Q: The target is phosphoribosyl-AMP cyclohydrolase from Rhodopseudomonas palustris.

Target sequence: MSSESRSASSPVAPDDIEEGVVLRPKFDAHGLVTVVATDARTGDVLMVAFMNDEALDRTIQTGEAWYYSRSRKRLWKKGETSGHIQKVLEMRVDCDQDAVWIKVDQTGGAACHTGRHSCFYRRIDRGGDGAPVLIETDAERKFDPDKVYGK

Starting minibinder: GLSEEEKKRKEAIEEVKFKINYIPYQYGRLEQYYAERRRLKRRLRKAKKDSREARRLKASIKSVNEDIKNKKASIVQSKQKLIDYIEQLQ

Predicted structure:
Amino acid sequence: MSSESRSASSPVAPDDIEEGVVLRPKFDAHGLVTVVATDARTGDVLMVAFMNDEALDRTIQTGEAWYYSRSRKRLWKKGETSGHIQKVLEMRVDCDQDAVWIKVDQTGGAACHTGRHSCFYRRIDRGGDGAPVLIETDAERKFDPDKVYGK
Amino acid sequence: GLSEEEKKRKEAIEEVKFKINYIPYQYGRLEQYYAERRRLKRRLRKAKKDSREARRLKASIKSVNEDIKNKKASIVQSKQKLIDYIEQLQ
């Protein structure tokens, strides 16, 4: 019987969550895990969202990102309306499996509903009085959100 | 596309196919949880009674038991969601 590389290197982690090979996502009290999506080409963080168990499984099975909307209390497929689908090239879990990292090919180059490449288009900075302010760091819109979402 | 009704019918067929296949997929995940629990129980039997390792293994078994319980409930819910979805189709 050949040993697997994971079993040869660890003292067989006590809870196996951090060292095992079984996907056991640790959903929060609302049945959700945090998901970070990054641009597979650039490494840029595109957005942070949530998945319930079904959203995660749909994402795994289809290779396209599905999320759970807390406000609408339903599954949604990223880009279903706009056509800007997130094609998932790699998925990872963090050490205790309570967050998921997906590396995506963002169709259309814009992950944000505002048309921006990333939802993180404002930097927190210190104003002249020391109070925090937001500075826009990415003003380019890769599509007109009013034409795609507003009518 | 012929009609909005035809498009909705095709989308519904694809959703039913997904819901049908999702159930055995979830059973596959459940089997992984059972296998993990068996491994943890084997380790617990070998651990020194009342040791820190034994306490950690008991906590890990409790964690996987919760995952098993939640997955079982999710499977039951998925079966009902499939039935409800089919009944709503006309």
């Amino acid at each position: 019987m050949s040993s697997e590389s994971r079993s040869a290197s660890s003292p067989v982690a006590p809870d196996d969550i951090e060292e095992g090979v079984v996907l056991r996502p640790k959903f929060d009290a609302h049945g959700l895990v945090t998901v970070v999506a990054t641009d597979a080409r650039t490494g840029d963080v595109l957005m942070v969202a949530f998945m319930n168990d079904e959203a995660l499984d749909r994402t795994i099975q289809t290779g396209e990102a599905w999320y759970y909307s807390r406000s609408r209390k339903r599954l949604w497929k990223k880009g279903e309306t706009s056509g800007h689908i997130q094609k998932v090239l790699e998925m990872r879990v963090d050490c205790d499996q309570d967050a998921v990292w997906i590396k995506v090919d963002q169709t259309g180059g814009a992950a944000c509903h505002t048309g921006r490449h990333s939802c993180f288009y404002r930097r927190i900075d210190r104003g002249g009085d020391g109070a925090p302010v937001l500075i826009e760091t990415d003003a380019e819109r890769k599509f007109d959100p009013d034409k795609v979402y507003g009518k | 596309g012929l009609s909005e009704e035809e498009k909705k019918r095709k989308e519904a067929i694809e959703e039913v196919k997904f819901k049908i296949n999702y159930i055995p997929y979830q059973y596959g995940r459940l089997e992984q949880y059972y296998a993990e629990r068996r491994r943890l129980k084997r380790r617990l039997r070998k651990a020194k009674k009342d040791s820190r390792e034994a306490r950690r293994l008991k906590a890990s078994i409790k964690s996987v038991n919760e995952d098993i319980k939640n997955k079982k409930a999710s499977i039951v819910q998925s079966k009902q969601k499939l039935i409800d979805y089919i009944e709503q189709l006309q």

A: Every structure and outcome here is predicted by computation rather than measured.

Q: The first design is V64→I, in the binder's second helix, where valine rests against the target's R24. How does it fare?

A: It ranks about the same, so the starting sequence remains the incumbent, the best design so far. Isoleucine also rests against R24, and its extra carbon apparently adds little.

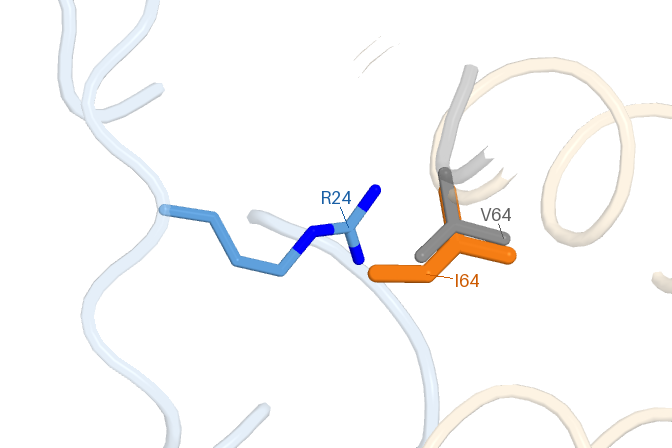
V64→I beside target R24, with the old side chain gray, the new one orange and target residues blue. The close-ups each come from a single predicted structure, whose polar contacts are dashed; a bond that most other predictions lack is treated as absent in the text.

Q: In the binder's first helix, R39 has no consistent partner on the target. What does R39→H do?

A: The ranking holds steady, and arginine stays. Histidine reaches the target's D15, but that loop contact brings no evident advantage.

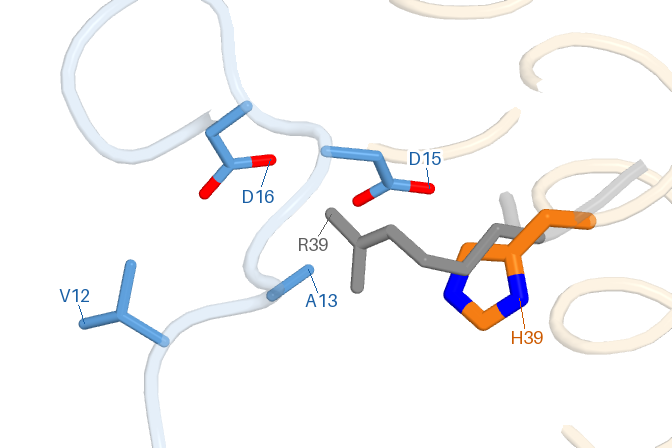
R39→H with target V12, A13, D15 and D16.

Q: What about Y25→M with Y34→K, both in the first helix? Y25 lies against the target's D57 and Q61 and hydrogen-bonds to D57, while Y34 makes no lasting contact.

A: The pair ties with the incumbent and is dropped. Methionine covers the same residues without the hydrogen bond, and lysine finds no regular partner. Packing may matter more than hydrogen bonding at position 25.

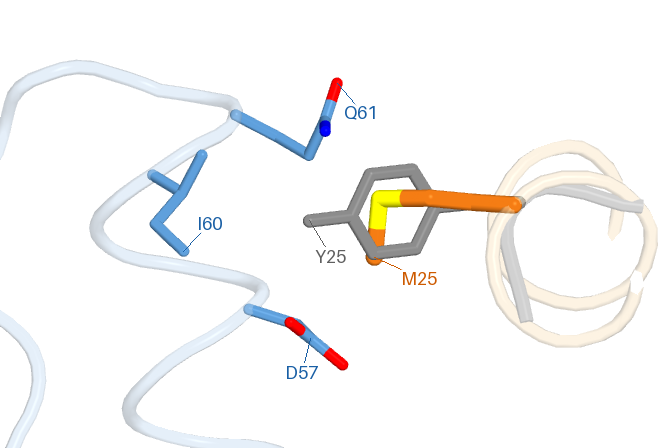
Y25→M with target D57, I60 and Q61.

Q: Next come Y22→H and R43→F, in the same helix. Y22 touches the target's E54 and hydrogen-bonds to D57, and R43 hydrogen-bonds to the target backbone at A13.

A: This design ranks slightly better and becomes the incumbent. Histidine sits against D57, and phenylalanine against A13. A nonpolar ring may suit that stretch of target loop, though the gain cannot be assigned to either replacement alone.

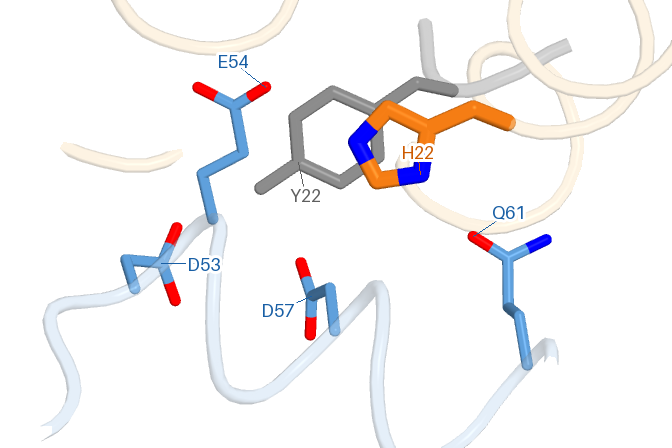
Y22→H with target D53, E54, D57 and Q61.

Q: E36, in the first helix, touches the target's V22 and sits near D16, another negative charge. What happens with E36→V?

A: There is no real change in rank, so glutamate stays. Valine removes the like-charge pairing and meets the target's D15 and V22. Binder residues L40, E53 and S60 lose loop contacts, which might offset any benefit.

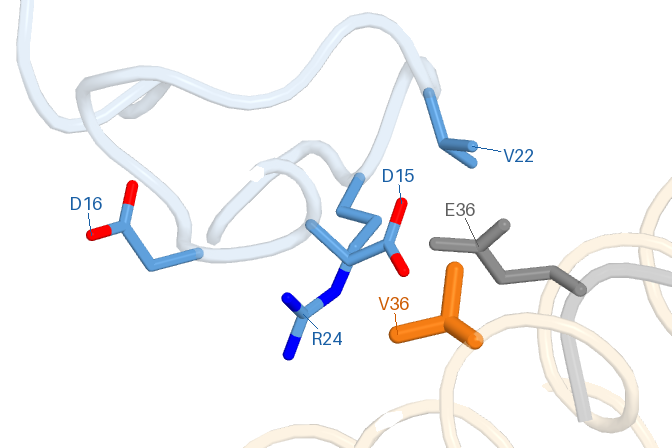
E36→V with target D15, D16, V22 and R24.

Q: And H22→Y with Y25→F? H22 leans on the target's D57, and Y25 on D57, I60 and Q61.

A: They rank level with the incumbent, and neither is kept. Tyrosine regains its E54 contact and its hydrogen bond to D57, while phenylalanine covers the same patch as Y25. Restoring that bond does not seem enough to lift this pair.

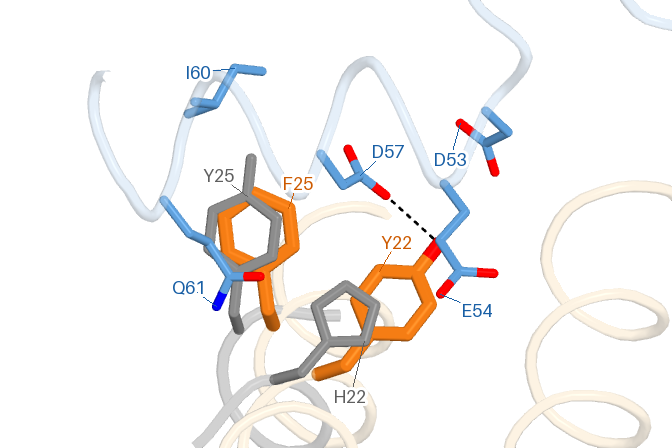
H22→Y and Y25→F with target E54, D57, I60 and Q61.

Q: Suppose Y25→F comes with R56→H instead. R56, in the second helix, only grazes the target's D15.

A: The result is a draw, leaving the incumbent in place. F25 preserves the tyrosine's packing, and histidine merely brushes the target's A13 and D16, probably too lightly to help.

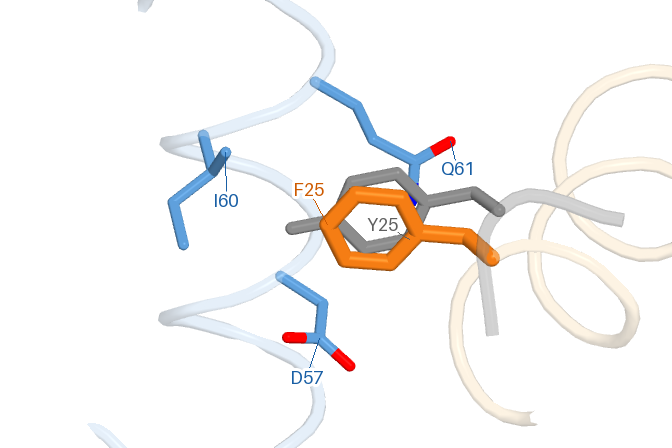
Y25→F with target D57, I60 and Q61.

Q: What does Y25→F do alone, where tyrosine lies across the target's D57, I60 and Q61?

A: It ranks slightly better and is carried forward. The ring keeps those partners, so the contacts do not explain the gain. They do suggest that the hydroxyl is dispensable against this target helix.

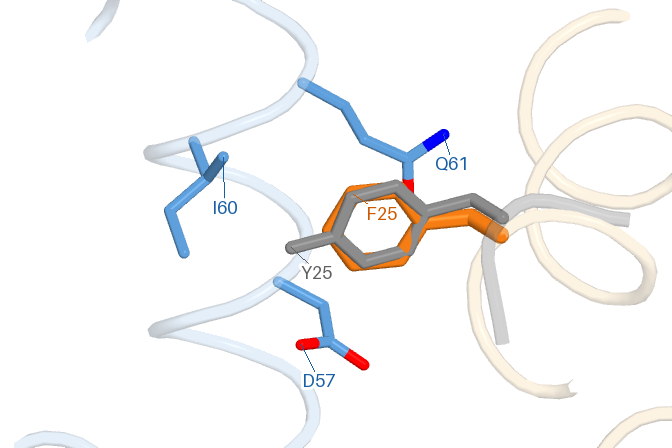
Y25→F beside target D57, I60 and Q61.

Q: Y33, in the first helix, presses against the target's V22 and R24. How does Y33→M compare?

A: It ranks slightly worse, and tyrosine stays. Methionine only skims the target's V22 and L23. A flexible chain probably covers this loop less well than a broad, rigid ring.

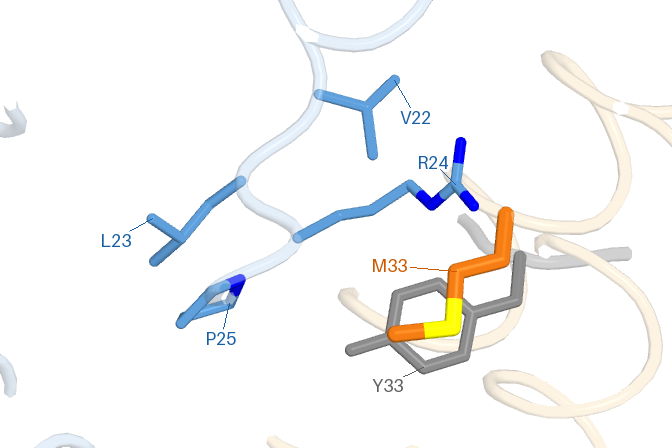
Y33→M with target V22, L23, R24 and P25.

Q: Now take R29→Q with F43→R, both in the first helix. R29 forms salt bridges with the target's D53 and D57, and F43 rests on A13.

A: That design ranks far worse and is discarded. Glutamine hardly reaches D53, although R43 pairs with the target's D15 and D16. Losing the positive charge at 29 is a plausible cause, since earlier designs tolerate R43, but no design isolates that replacement.

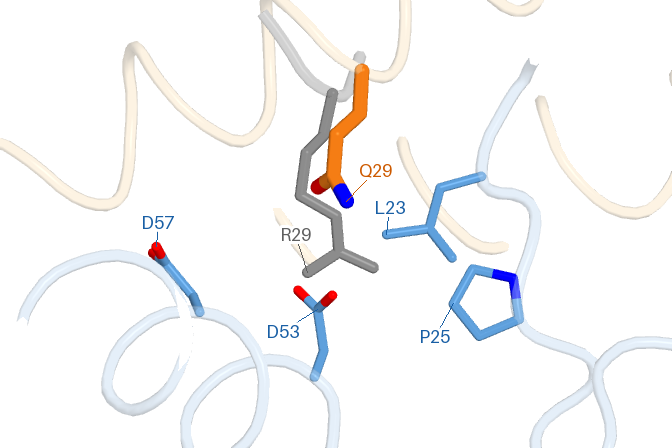
R29→Q with target L23, P25, D53 and D57.

Q: With F25 now in the binder, what comes of E36→V? The glutamate still touches the target's V22 and lies near D16.

A: This time it ranks slightly better, making a new incumbent. Valine keeps the V22 contact, and the binder's Q32 joins it there. Relief of charge repulsion may help, though the earlier tie suggests a small effect that depends on context.

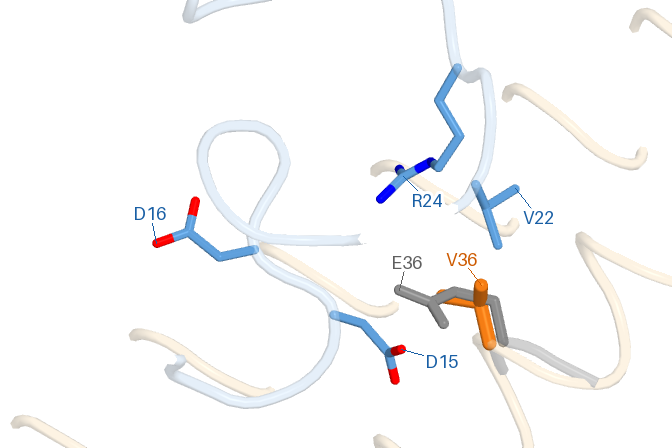
E36→V beside target D15, D16, V22 and R24.

Q: From that valine against the target's V22, where does V36→Y lead?

A: To a design that ranks far worse, so valine stays. Tyrosine contacts D16 and V22 and hydrogen-bonds to the target backbone at A13 and D16. Meanwhile, the binder's F18 leaves the target's Q61 and T62, and H22 loses a hydrogen bond it now makes to D57. The bulky ring may shift the whole helix, gaining local contacts at the expense of distant ones.

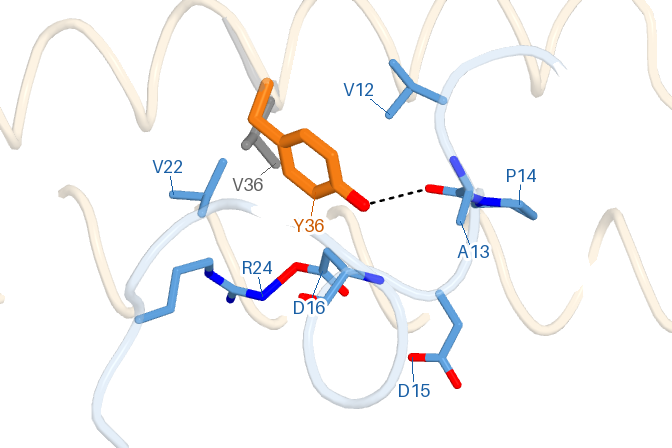
V36→Y with target A13, D16, V22 and their neighbors.

Q: Q32, a helical turn away, also lies against the target's V22. What about Q32→E?

A: It ranks worse and is not kept. Glutamate has nearly the same shape but scarcely meets V22. Its negative charge may be unwelcome beside a nonpolar side chain on a largely acidic surface.

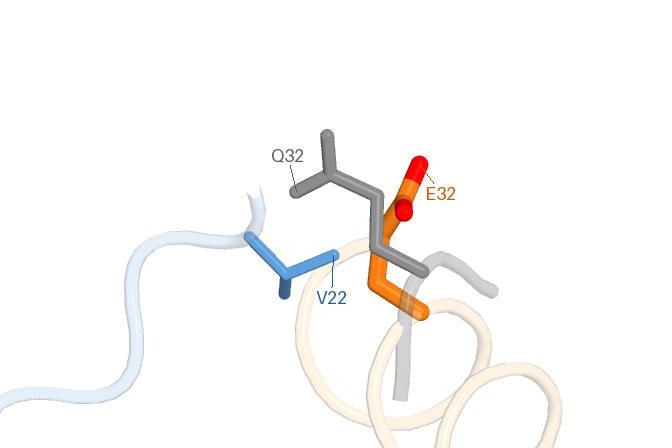
Q32→E with target V22.

Q: How does V36→N do, putting a small polar group where valine meets the target's V22?

A: About as well as the incumbent, which stands. Asparagine touches V22 and D15 and hydrogen-bonds to the target backbone at D15. This position seems to accept compact, uncharged side chains, polar or not.

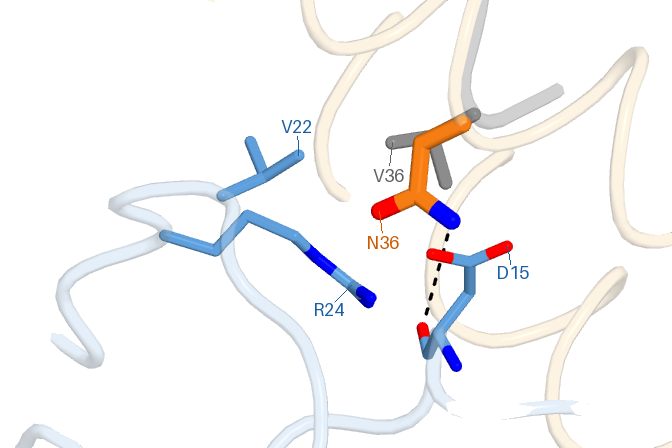
V36→N with target D15, V22 and R24.

Q: Farther along the first helix, L40 just brushes the target's P14. What follows from L40→N?

A: The rank is essentially unchanged, and leucine stays. Asparagine hydrogen-bonds to the target's D16, perhaps gaining little over the bonds both groups could make with water.

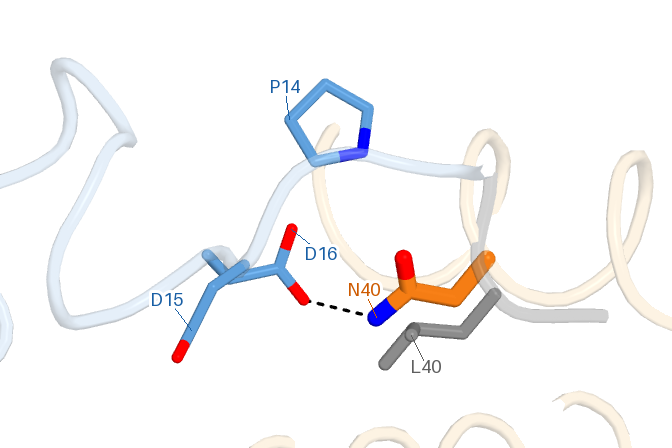
L40→N with target P14, D15 and D16.

Q: Back in the second helix, V64 still rests on the target's R24. And V64→Q?

A: The design ranks worse and is set aside. Glutamine stays against R24 and adds a hydrogen bond to it, so the local contacts do not account for the decline.

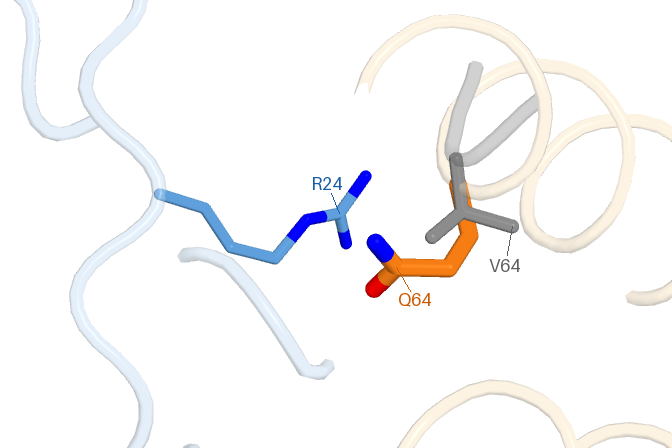
V64→Q with target R24.

Q: H22 lies against the target's D57 and hydrogen-bonds to it. What does H22→Y do by itself?

A: It leaves the ranking much as it is, and histidine is retained. Tyrosine makes the same contacts and also reaches the target's E54. Either polar ring appears adequate here.

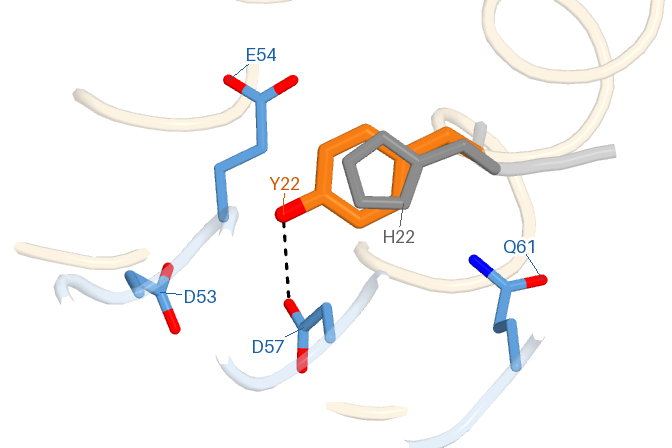
H22→Y with target D53, E54, D57 and Q61.

Q: Consider E15→Q with K81→S. E15, in the first helix, forms a salt bridge with the target's R58, and K81, in the second, does so with the target's E54.

A: Together they rank worse, so both charged residues stay. Neither new side chain holds a contact with the target. The lost charge pairing is the likely cause, though the share of each replacement is unknown.

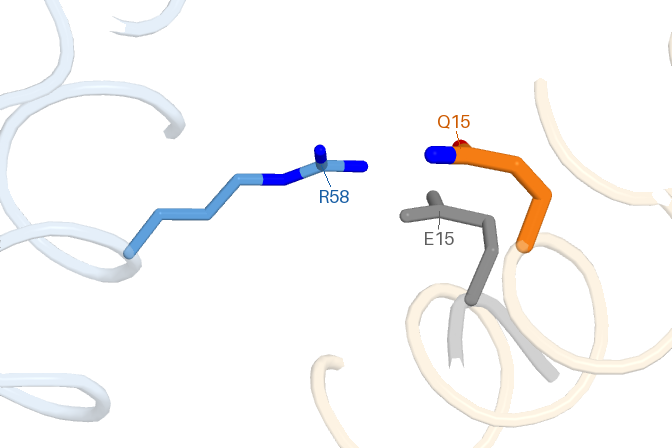
E15→Q with target R58.

Q: What about L40→H with V64→Q? L40 lightly touches the target's P14, and V64 sits against R24.

A: This pair ranks better and takes over as the incumbent. Histidine hydrogen-bonds to the P14 backbone and lies against the target's D16, while glutamine now hydrogen-bonds to D16 instead of R24. Since V64→Q alone ranks worse, the two may cooperate in holding this loop, but no design shows what L40→H does alone.

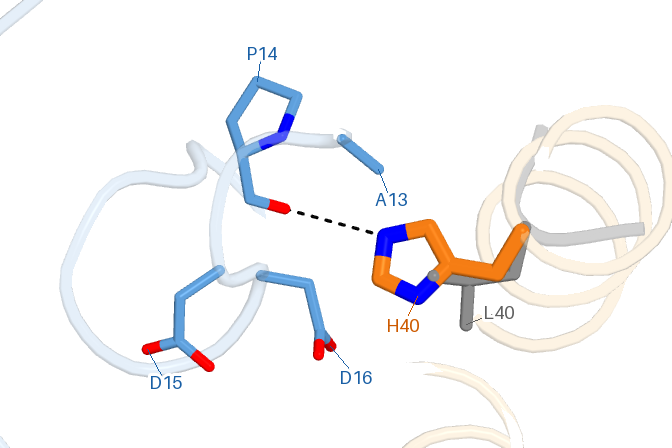
L40→H with target A13, P14, D15 and D16.

Q: Which design is best overall?

A: That last one, which carries Y22→H, Y25→F, E36→V, L40→H, R43→F and V64→Q. It ranks far better than the start, and its interface is predicted with confidence.

Final sequence: GLSEEEKKRKEAIEEVKFKINHIPFQYGRLEQYYAVRRRHKRFLRKAKKDSREARRLKASIKSQNEDIKNKKASIVQSKQKLIDYIEQLQ

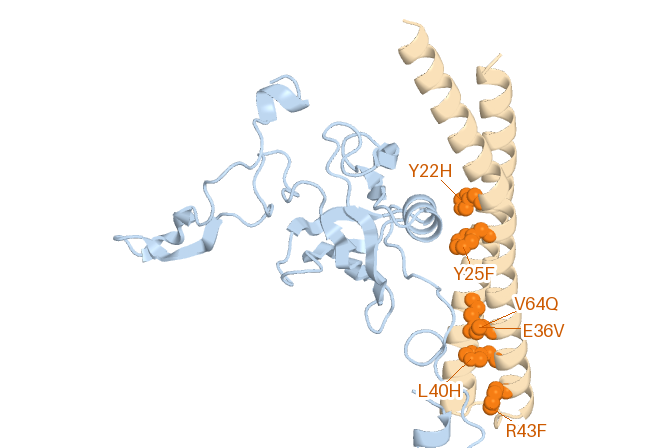
The final complex, with the target pale blue, the binder pale orange and side chains that differ from the start as orange spheres.

Q: So what does this target want from a binder?

A: Against the target's helical patch, the predictions favor complementary charges and aromatic packing. Binder R29 pairs with target D53 and D57, K71 with D53, K81 with E54, and E15 with R58. The binder's F18 and F25 cover the target's D57, R58, I60 and Q61, while position 22 takes either histidine or tyrosine beside D57.

Along the target's loops, they favor mostly uncharged side chains. Around target V22, that means glutamine at binder position 32, tyrosine at 33 and a compact residue at 36. In the best design, binder F43 covers target P11, V12 and A13, binder H40 and Q64 together engage target P14 and D16, and binder D67 pairs with target R24.

The predictions disfavor a bulky ring at binder position 36, a negative charge at 32, Q64 without H40 and, mildly, methionine at 33. Designs that remove the salt bridges at 29, or at 15 and 81 together, also rank worse. An added hydrogen bond is no guarantee of better predicted binding, so each replacement is best judged by its effect on the whole interface.